# A nanobody against a Yersinia tail fiber assembly protein

The nanobody covered one face of a helix near the C-terminus of a Yersinia tail fiber assembly protein, together with the extended, proline-rich tail beside it. This surface mixes small and hydrophobic side chains with scattered charges and exposed backbone.

Target sequence: MKGFEPSIPDTNGRPVWVNVPPPTPEQLAEIKAINMAQVKVDKSKLISDASDKVEILKDWIEAGQDKAAELKLWKSYRIALDDIDVSTAPDIEWPVAPQ

Starting nanobody: QVQLQESGGGLVQAGGSLRLSCAASGSTSSIDSMGWYRQAPGKQREFVAISNGEGSIYAGSVKGRFTISRDNAKNTVYLQMNSLEPEDTAVYYCNVFTSDARYWGQGTQVTVSA

Predicted structure:
Amino acid sequence: MKGFEPSIPDTNGRPVWVNVPPPTPEQLAEIKAINMAQVKVDKSKLISDASDKVEILKDWIEAGQDKAAELKLWKSYRIALDDIDVSTAPDIEWPVAPQ
Amino acid sequence: QVQLQESGGGLVQAGGSLRLSCAASGSTSSIDSMGWYRQAPGKQREFVAISNGEGSIYAGSVKGRFTISRDNAKNTVYLQMNSLEPEDTAVYYCNVFTSDARYWGQGTQVTVSA
């Protein structure tokens, strides 16, 4: 039940509040599909960003920089993202990216 | 082969604290990272935290309240859980990555009452 909106006033001009009806099963399914689609987009973008970071870190390691711990952390982050079940949208526990 | 034993779960009032432990035994020299997932009744298992020994990643809902730490000499990971909320009620699973495989503990129940 999502609150109230003003209605047409009675014959004395005073507003009468009415309830907004609950979503239909069809409306609930549409909301779920929209939420899942948004989570899919967000998950895909975060995995792509993490993958770019992983590849950059590999390049630094090949050039002799000490980045092995950071690389492992970004890989762990990417695994946590991959574990996300989009069907639980919108109630997603997003991992926070390494900084 | 790695075996995992969780401990430290229990019943606590909202606002309280618990410390979970997970001890790894067996072929522990190949352990890369250790972490925690949780599963509430009727929900899917979800990420909580992971540590590679030098850095840590948290789920957004627990960052600032939960702290993961490791004792490498004991091959043990801890989860210090502060400011607990009823929504933190779940079975908490230890999760360990080695170079070749992923291992899960049997879980420890955490229950947070209002």
């Amino acid at each position: 039940m999502k609150g109230f909106e003003p209605s047409i006033p009675d014959t004395n001009g005073r507003p009468v509040w009415v309830n907004v009806p609950p979503p239909t099963p069809e409306q609930l399914a549409e909301i779920k599909a929209i939420n899942m689609a948004q989570v899919k987009v967000d998950k895909s973008k975060l995995i792509s960003d993490a993958s770019d970071k992983v590849e950059i870190l590999k390049d630094w390691i090949e050039a002799g920089q000490d980045k092995a711990a950071e690389l492992k952390l970004w890989k762990s982050y990417r695994i946590a993202l991959d574990d996300i079940d989009v069907s639980t949208a919108p109630d997603i526990e997003w991992p926070v990216a390494p900084q | 082969q790695v075996q995992l034993q969780e401990s430290g779960g229990g019943l606590v009032q909202a606002g309280g604290s618990l410390r979970l432990s997970c001890a790894a035994s067996g072929s522990t020299s190949s352990i890369d990272s250790m972490g925690w997932y949780r599963q509430a009744p009727g929900k899917q298992r979800e990420f909580v935290a992971i540590s590679n020994g030098e850095g840590s990643i948290y789920a957004g809902s627990v960052k600032g309240r939960f702290t993961i730490s490791r004792d490498n000499a004991k091959n043990t990971v801890y989860l210090q859980m502060n400011s607990l909320e009823p929504e933190d009620t779940a079975v908490y699973y230890c999760n360990v990555f080695t170079s070749d495989a992923r291992y899960w503990g049997q879980g420890t129940q955490v229950t947070v009452s209002a």

Nothing was tested at the bench: all structures and all effects on binding were model predictions. Residues are numbered sequentially along each chain, without an antibody numbering scheme.

In the starting model, CDR2 lay against the target helix around A69, L73 and S76 and continued along the tail from E93 to P98. CDR3 met the helix at I79 and D83, and framework residues contacted both parts. Each mutant was compared with the template, meaning the best design up to that point. All edits were in the nanobody.

## CDR3 and the target's D83

The first mutant, R102G in CDR3, was strongly disfavored by the calculation. The arginine had formed a salt bridge with the target's D83, and with glycine there the model could not place the nanobody reliably. Losing both the charge and the reach of the side chain probably removed an anchor.

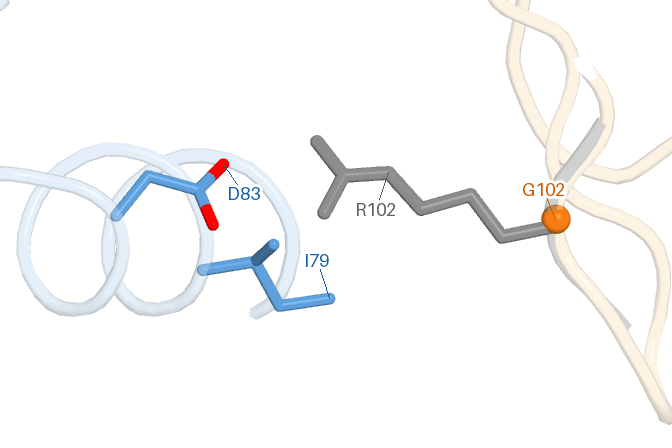
R102G overlaid on the template's pose near I79 and D83, with the old side chain in gray, the new one in orange and target residues in blue. Dashes in these pictures mark polar contacts in a single prediction; the text counts only contacts that most of the models share.

Pairing Y58R in CDR2 with R102Y also ranked far worse, leaving the binding mode uncertain. Y58 had made a backbone-to-backbone hydrogen bond with the target's V96, which arginine could in principle keep. Tyrosine at 102, however, cannot form a salt bridge with D83. That loss was a plausible cause, though the two edits were not separated.

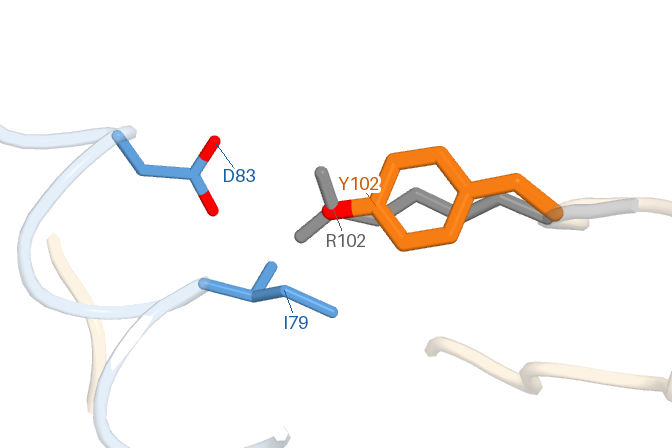
R102Y overlaid on the template's pose, beside target residues I79 and D83.

## CDR2 between the helix and the tail

With I50T and I57S together, predicted affinity fell sharply. I50 had rested against the target's S76, while I57 spanned L73, S76 and Y77 on the helix and P98 on the tail. No dependable complex emerged with the smaller, polar replacements. Stripping hydrophobic bulk from the junction of helix and tail may have been costly, but neither edit could be blamed alone.

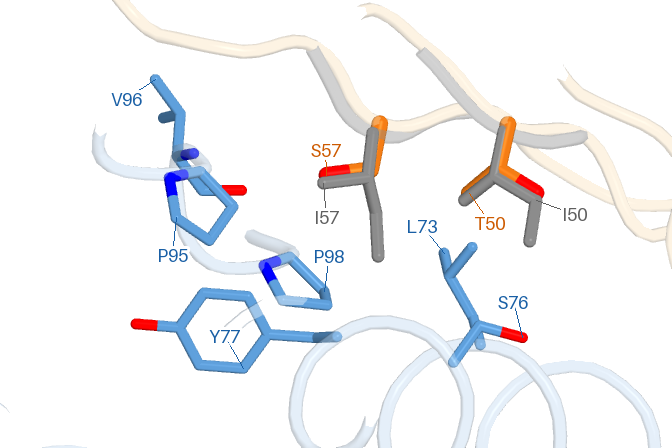
I57S and I50T overlaid on the template's pose, among target residues L73, S76, Y77 and P98.

G55F had a large negative predicted effect. The glycine had only grazed the target's L73, and although a phenylalanine might seem a good partner for leucine, the mutant had no well-defined docked position. The CDR2 turn may have needed glycine's backbone freedom, or lacked room for a ring.

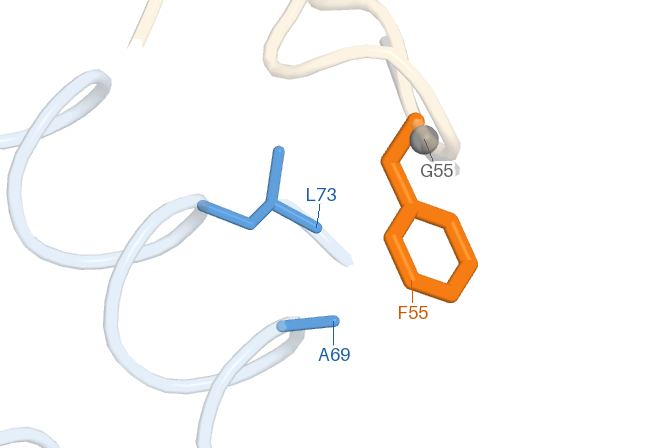
G55F near target residues A69 and L73.

A59V ranked better and became the template. Alanine had made only glancing contact with the target's tail from E93 to V96, whereas valine sat against E93. Even a glutamate has nonpolar carbons along its stem, and the branched side chain probably filled the space beside them more fully.

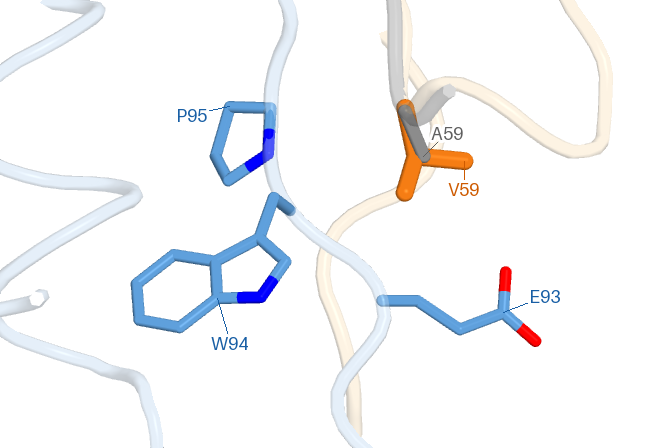
A59V beside target residues E93, W94 and P95.

Combining S29F in CDR1 with the reversion V59A left predicted affinity about the same, so the template kept V59. Neither serine nor phenylalanine at 29 touched the target consistently. Position 59 returned to its light contact with the tail, and the nanobody's D32 lost a salt bridge to the target's K72. The contacts did not explain why these losses carried no clear cost.

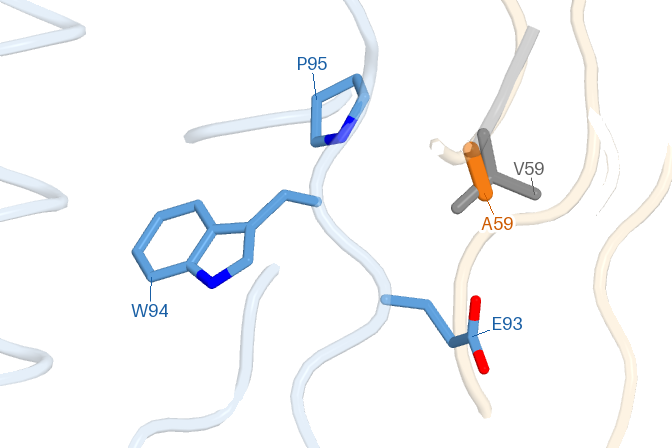
V59A beside target residues E93, W94 and P95.

N52A was predicted to strengthen binding greatly, and it was carried forward. Asparagine had hydrogen-bonded to the backbone of the target's A69, while alanine settled against L73. The gain came despite the loss of that hydrogen bond and of the bridge from the nanobody's D32 to K72. A methyl group likely suited this close approach to a leucine better than an amide, which is costly to strip of water.

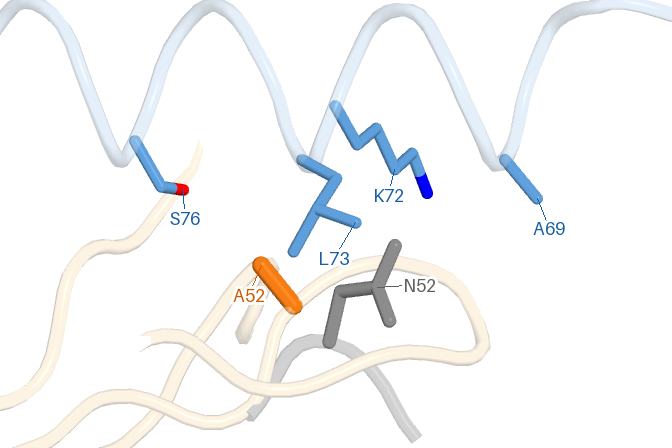
N52A facing target residues A69, K72, L73 and S76.

The calculation heavily disfavored G53F in CDR2 combined with R102L in CDR3. G53 had just brushed the target's A69 and K72, and R102 had been paired with D83. The mutant could not be docked with any certainty. Leucine gave up the positive charge and phenylalanine added bulk near the helix, so either could have been responsible.

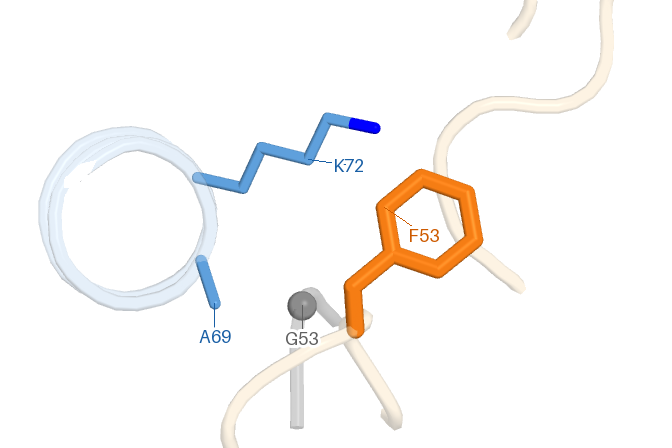
G53F overlaid on the template's pose, near target residues A69 and K72.

Predicted affinity rose with I50S and V59I, and both entered the template. Where I50 had simply leaned on the target's S76, serine hydrogen-bonded to it, a natural match between small polar side chains. I59 kept the contacts with E93 and W94 that valine had by then been making. Nearby, the nanobody's A52 gained contact with the target's K72, while I57 lost touch with S76. The new hydrogen bond was an appealing explanation, but the gain belonged to the pair.

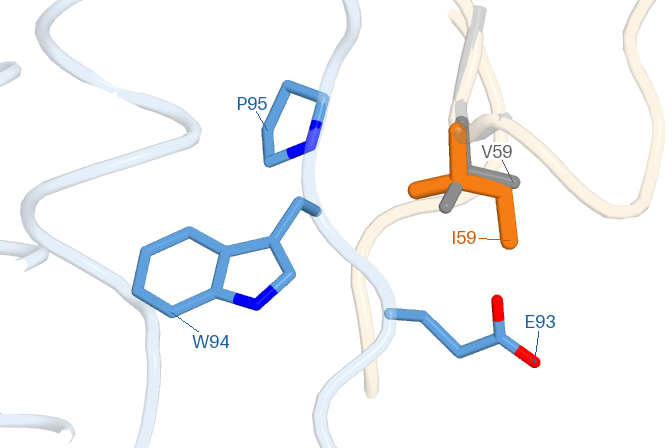
V59I against target residues E93, W94 and P95.

The reversion A52N ranked far worse. Asparagine recovered its hydrogen bond to the target's A69 backbone but gave up alanine's contacts with K72 and L73, and the nanobody's S50 lost its bond to S76. With alanine preferred in two different backgrounds, a snug nonpolar fit appeared to matter more here than the amide's hydrogen bond.

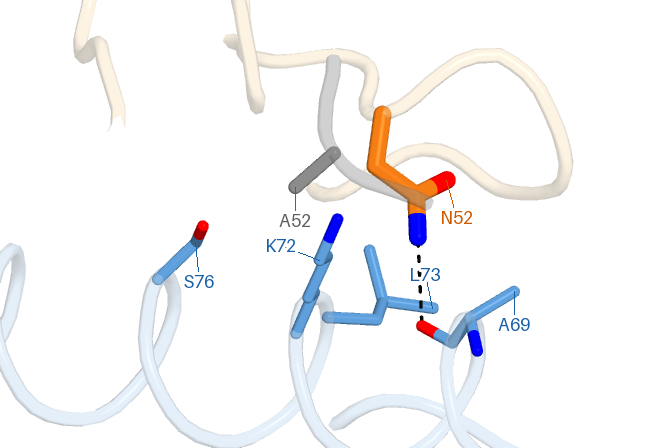
A52N facing target residues A69, K72, L73 and S76.

Y58P was predicted to weaken binding. The backbone hydrogen bond with the target's V96 survived, and proline added a close contact with the same residue, so the contacts did not account for the decline. Proline may have strained this stretch of the nanobody, or the tyrosine may have been supporting its fold.

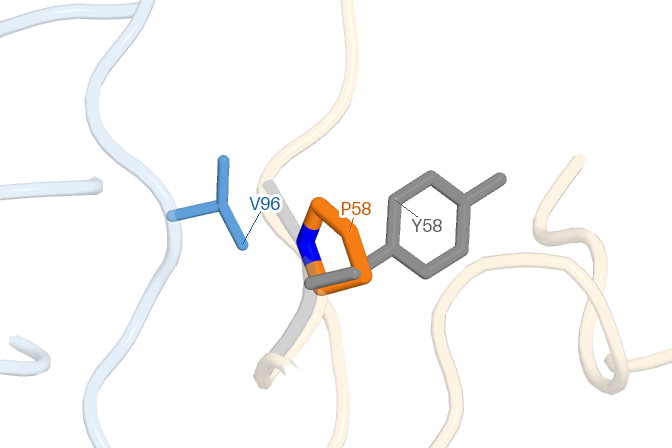
Y58P next to target residue V96.

For A52I, the predicted effect was strongly negative. Isoleucine kept alanine's contacts with the target's K72 and L73 and reached S76 as well, but its neighbors paid for it. The nanobody's S50 lost its hydrogen bond, E54 left A69, and I57 traded P98 for S76. The larger side chain seemed to wedge CDR2 out of place, suggesting that position 52 needed to be small as well as nonpolar.

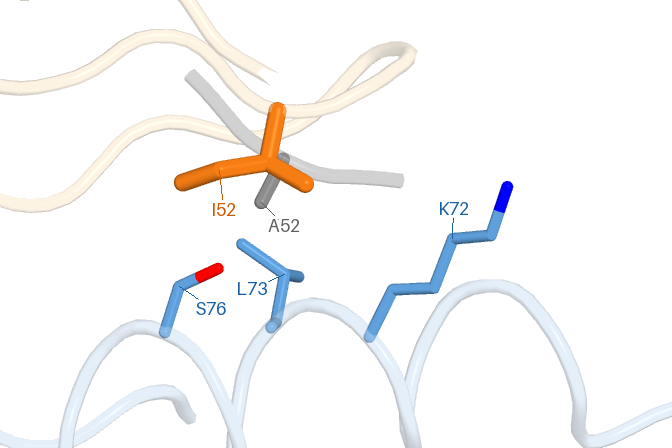
A52I against target residues K72, L73 and S76.

A52D together with I59H sent predicted affinity steeply down, and the model found no convincing arrangement for the complex. Alanine had been tucked against the target's K72 and L73, and isoleucine against E93 and W94. Aspartate might have paired with the lysine, but it also brought charge next to a leucine, while histidine replaced an aliphatic contact with a polar ring. Their separate effects remained unknown.

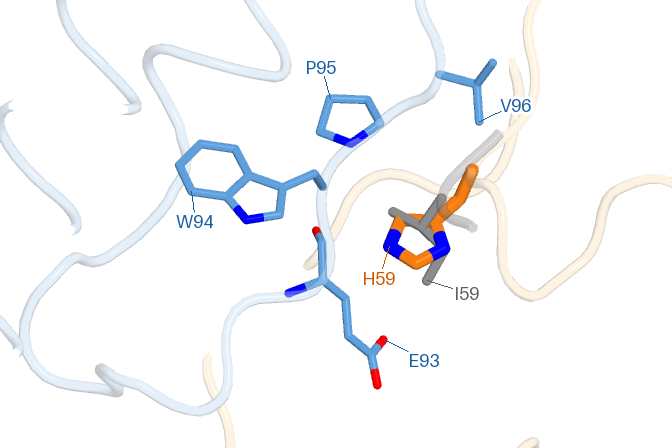
I59H beside target residues E93, W94, P95 and V96.

## CDR1, CDR2 and CDR3 around the helix

I59V with the CDR3 edit F97I ranked level with the template, which stayed unchanged. Valine still met the target's E93 and W94, and isoleucine took over phenylalanine's contact with I79. Both positions appeared to tolerate a swap between hydrophobic side chains, although offsetting effects could not be excluded.

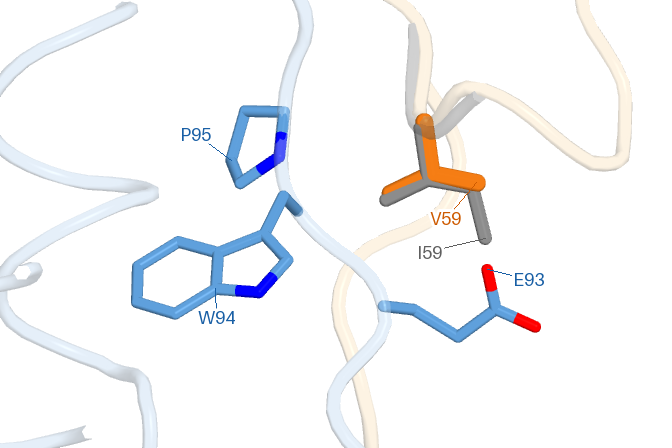
I59V against target residues E93, W94 and P95.

The CDR1 edit S33R was predicted to weaken binding substantially. Serine had only skimmed the target's S76, whereas arginine hydrogen-bonded to it and pressed against K72. The nanobody shifted, however, pulling its E54 off the target's A69 and its I57 off L73. A long, positive side chain beside a lysine probably disturbed more than its new contacts repaid.

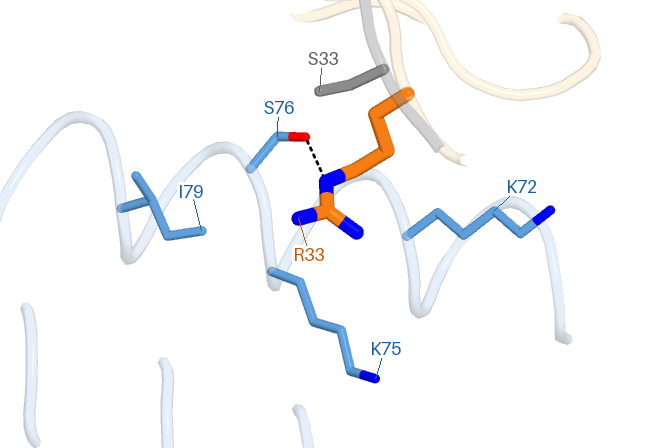
S33R among target residues K72, K75, S76 and I79.

The combination of A52V and I57T ranked much worse and yielded no trustworthy model of the complex. A52 had fitted against the target's K72 and L73, and I57 against L73, Y77 and P98. Valine could have crowded the helix, as isoleucine seemed to, while threonine offered less nonpolar surface to a hydrophobic patch. Either or both may have contributed.

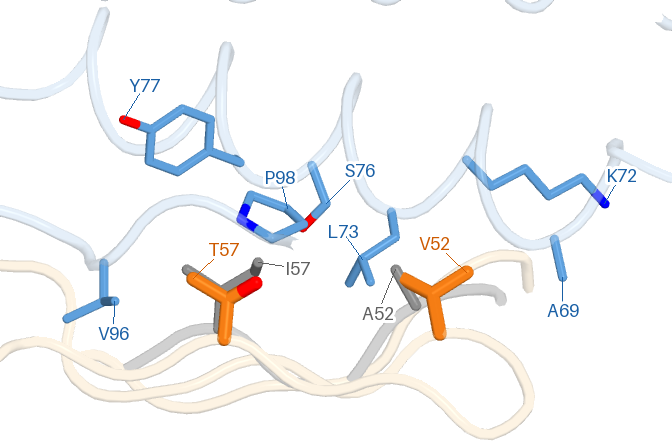
I57T and A52V among target residues K72, L73, S76, Y77 and P98.

Predicted affinity fell with G53K. Glycine had lightly touched the target's A69 and K72, but lysine found no stable partner. The nanobody's D32 gained contact with K72, while E54 lost its contact with A69. Repulsion from K72 or reduced flexibility in the turn could have unsettled the loop.

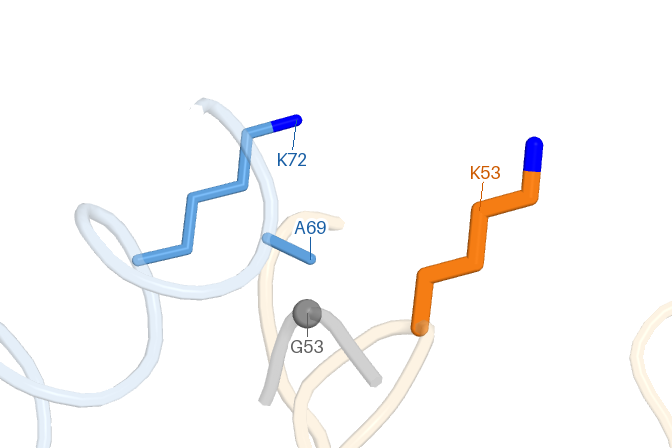
G53K near target residues A69 and K72.

## The whole interface

The best design carried I50S, N52A and A59I, all in CDR2. It ranked far better than the starting nanobody, and its interface was predicted with confidence.

Final nanobody: QVQLQESGGGLVQAGGSLRLSCAASGSTSSIDSMGWYRQAPGKQREFVASSAGEGSIYIGSVKGRFTISRDNAKNTVYLQMNSLEPEDTAVYYCNVFTSDARYWGQGTQVTVSA

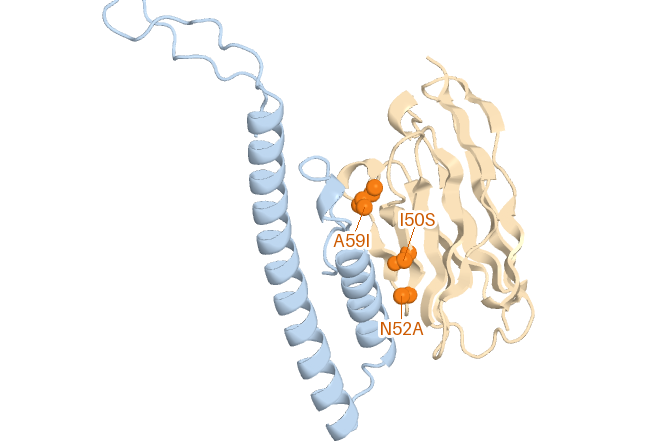
The final complex, with the target in pale blue, the nanobody in pale orange and the side chains that differ from the start as orange spheres.

Along the target's helix, the predictions favored a close CDR2 fit built on alanine at 52 against K72 and L73, the clearest single gain. They also favored serine at 50 facing S76 and isoleucine at 57 spanning L73, Y77 and P98, though those positions were only changed alongside others. Farther along, they favored arginine at 102 opposite D83, since every mutant lacking it ranked far worse. Position 97 covered I79 with either phenylalanine or isoleucine.

On the target's tail, the calculation favored valine or isoleucine at 59 against E93 and W94, flanked by backbone hydrogen bonds from the nanobody's Y58 to V96 and G60 to W94. The framework contacts were never varied, including Y37 with the target's D83, F47 with A80 and P95, and S61 with E93.

The predictions argued against larger or polar residues at 52, arginine at 33, proline at 58, and bulky replacements for the glycines at 53 and 55. Overall, they favored small side chains where the nanobody came closest to the helix, hydrophobic ones toward the tail, and a positive charge facing the target's D83.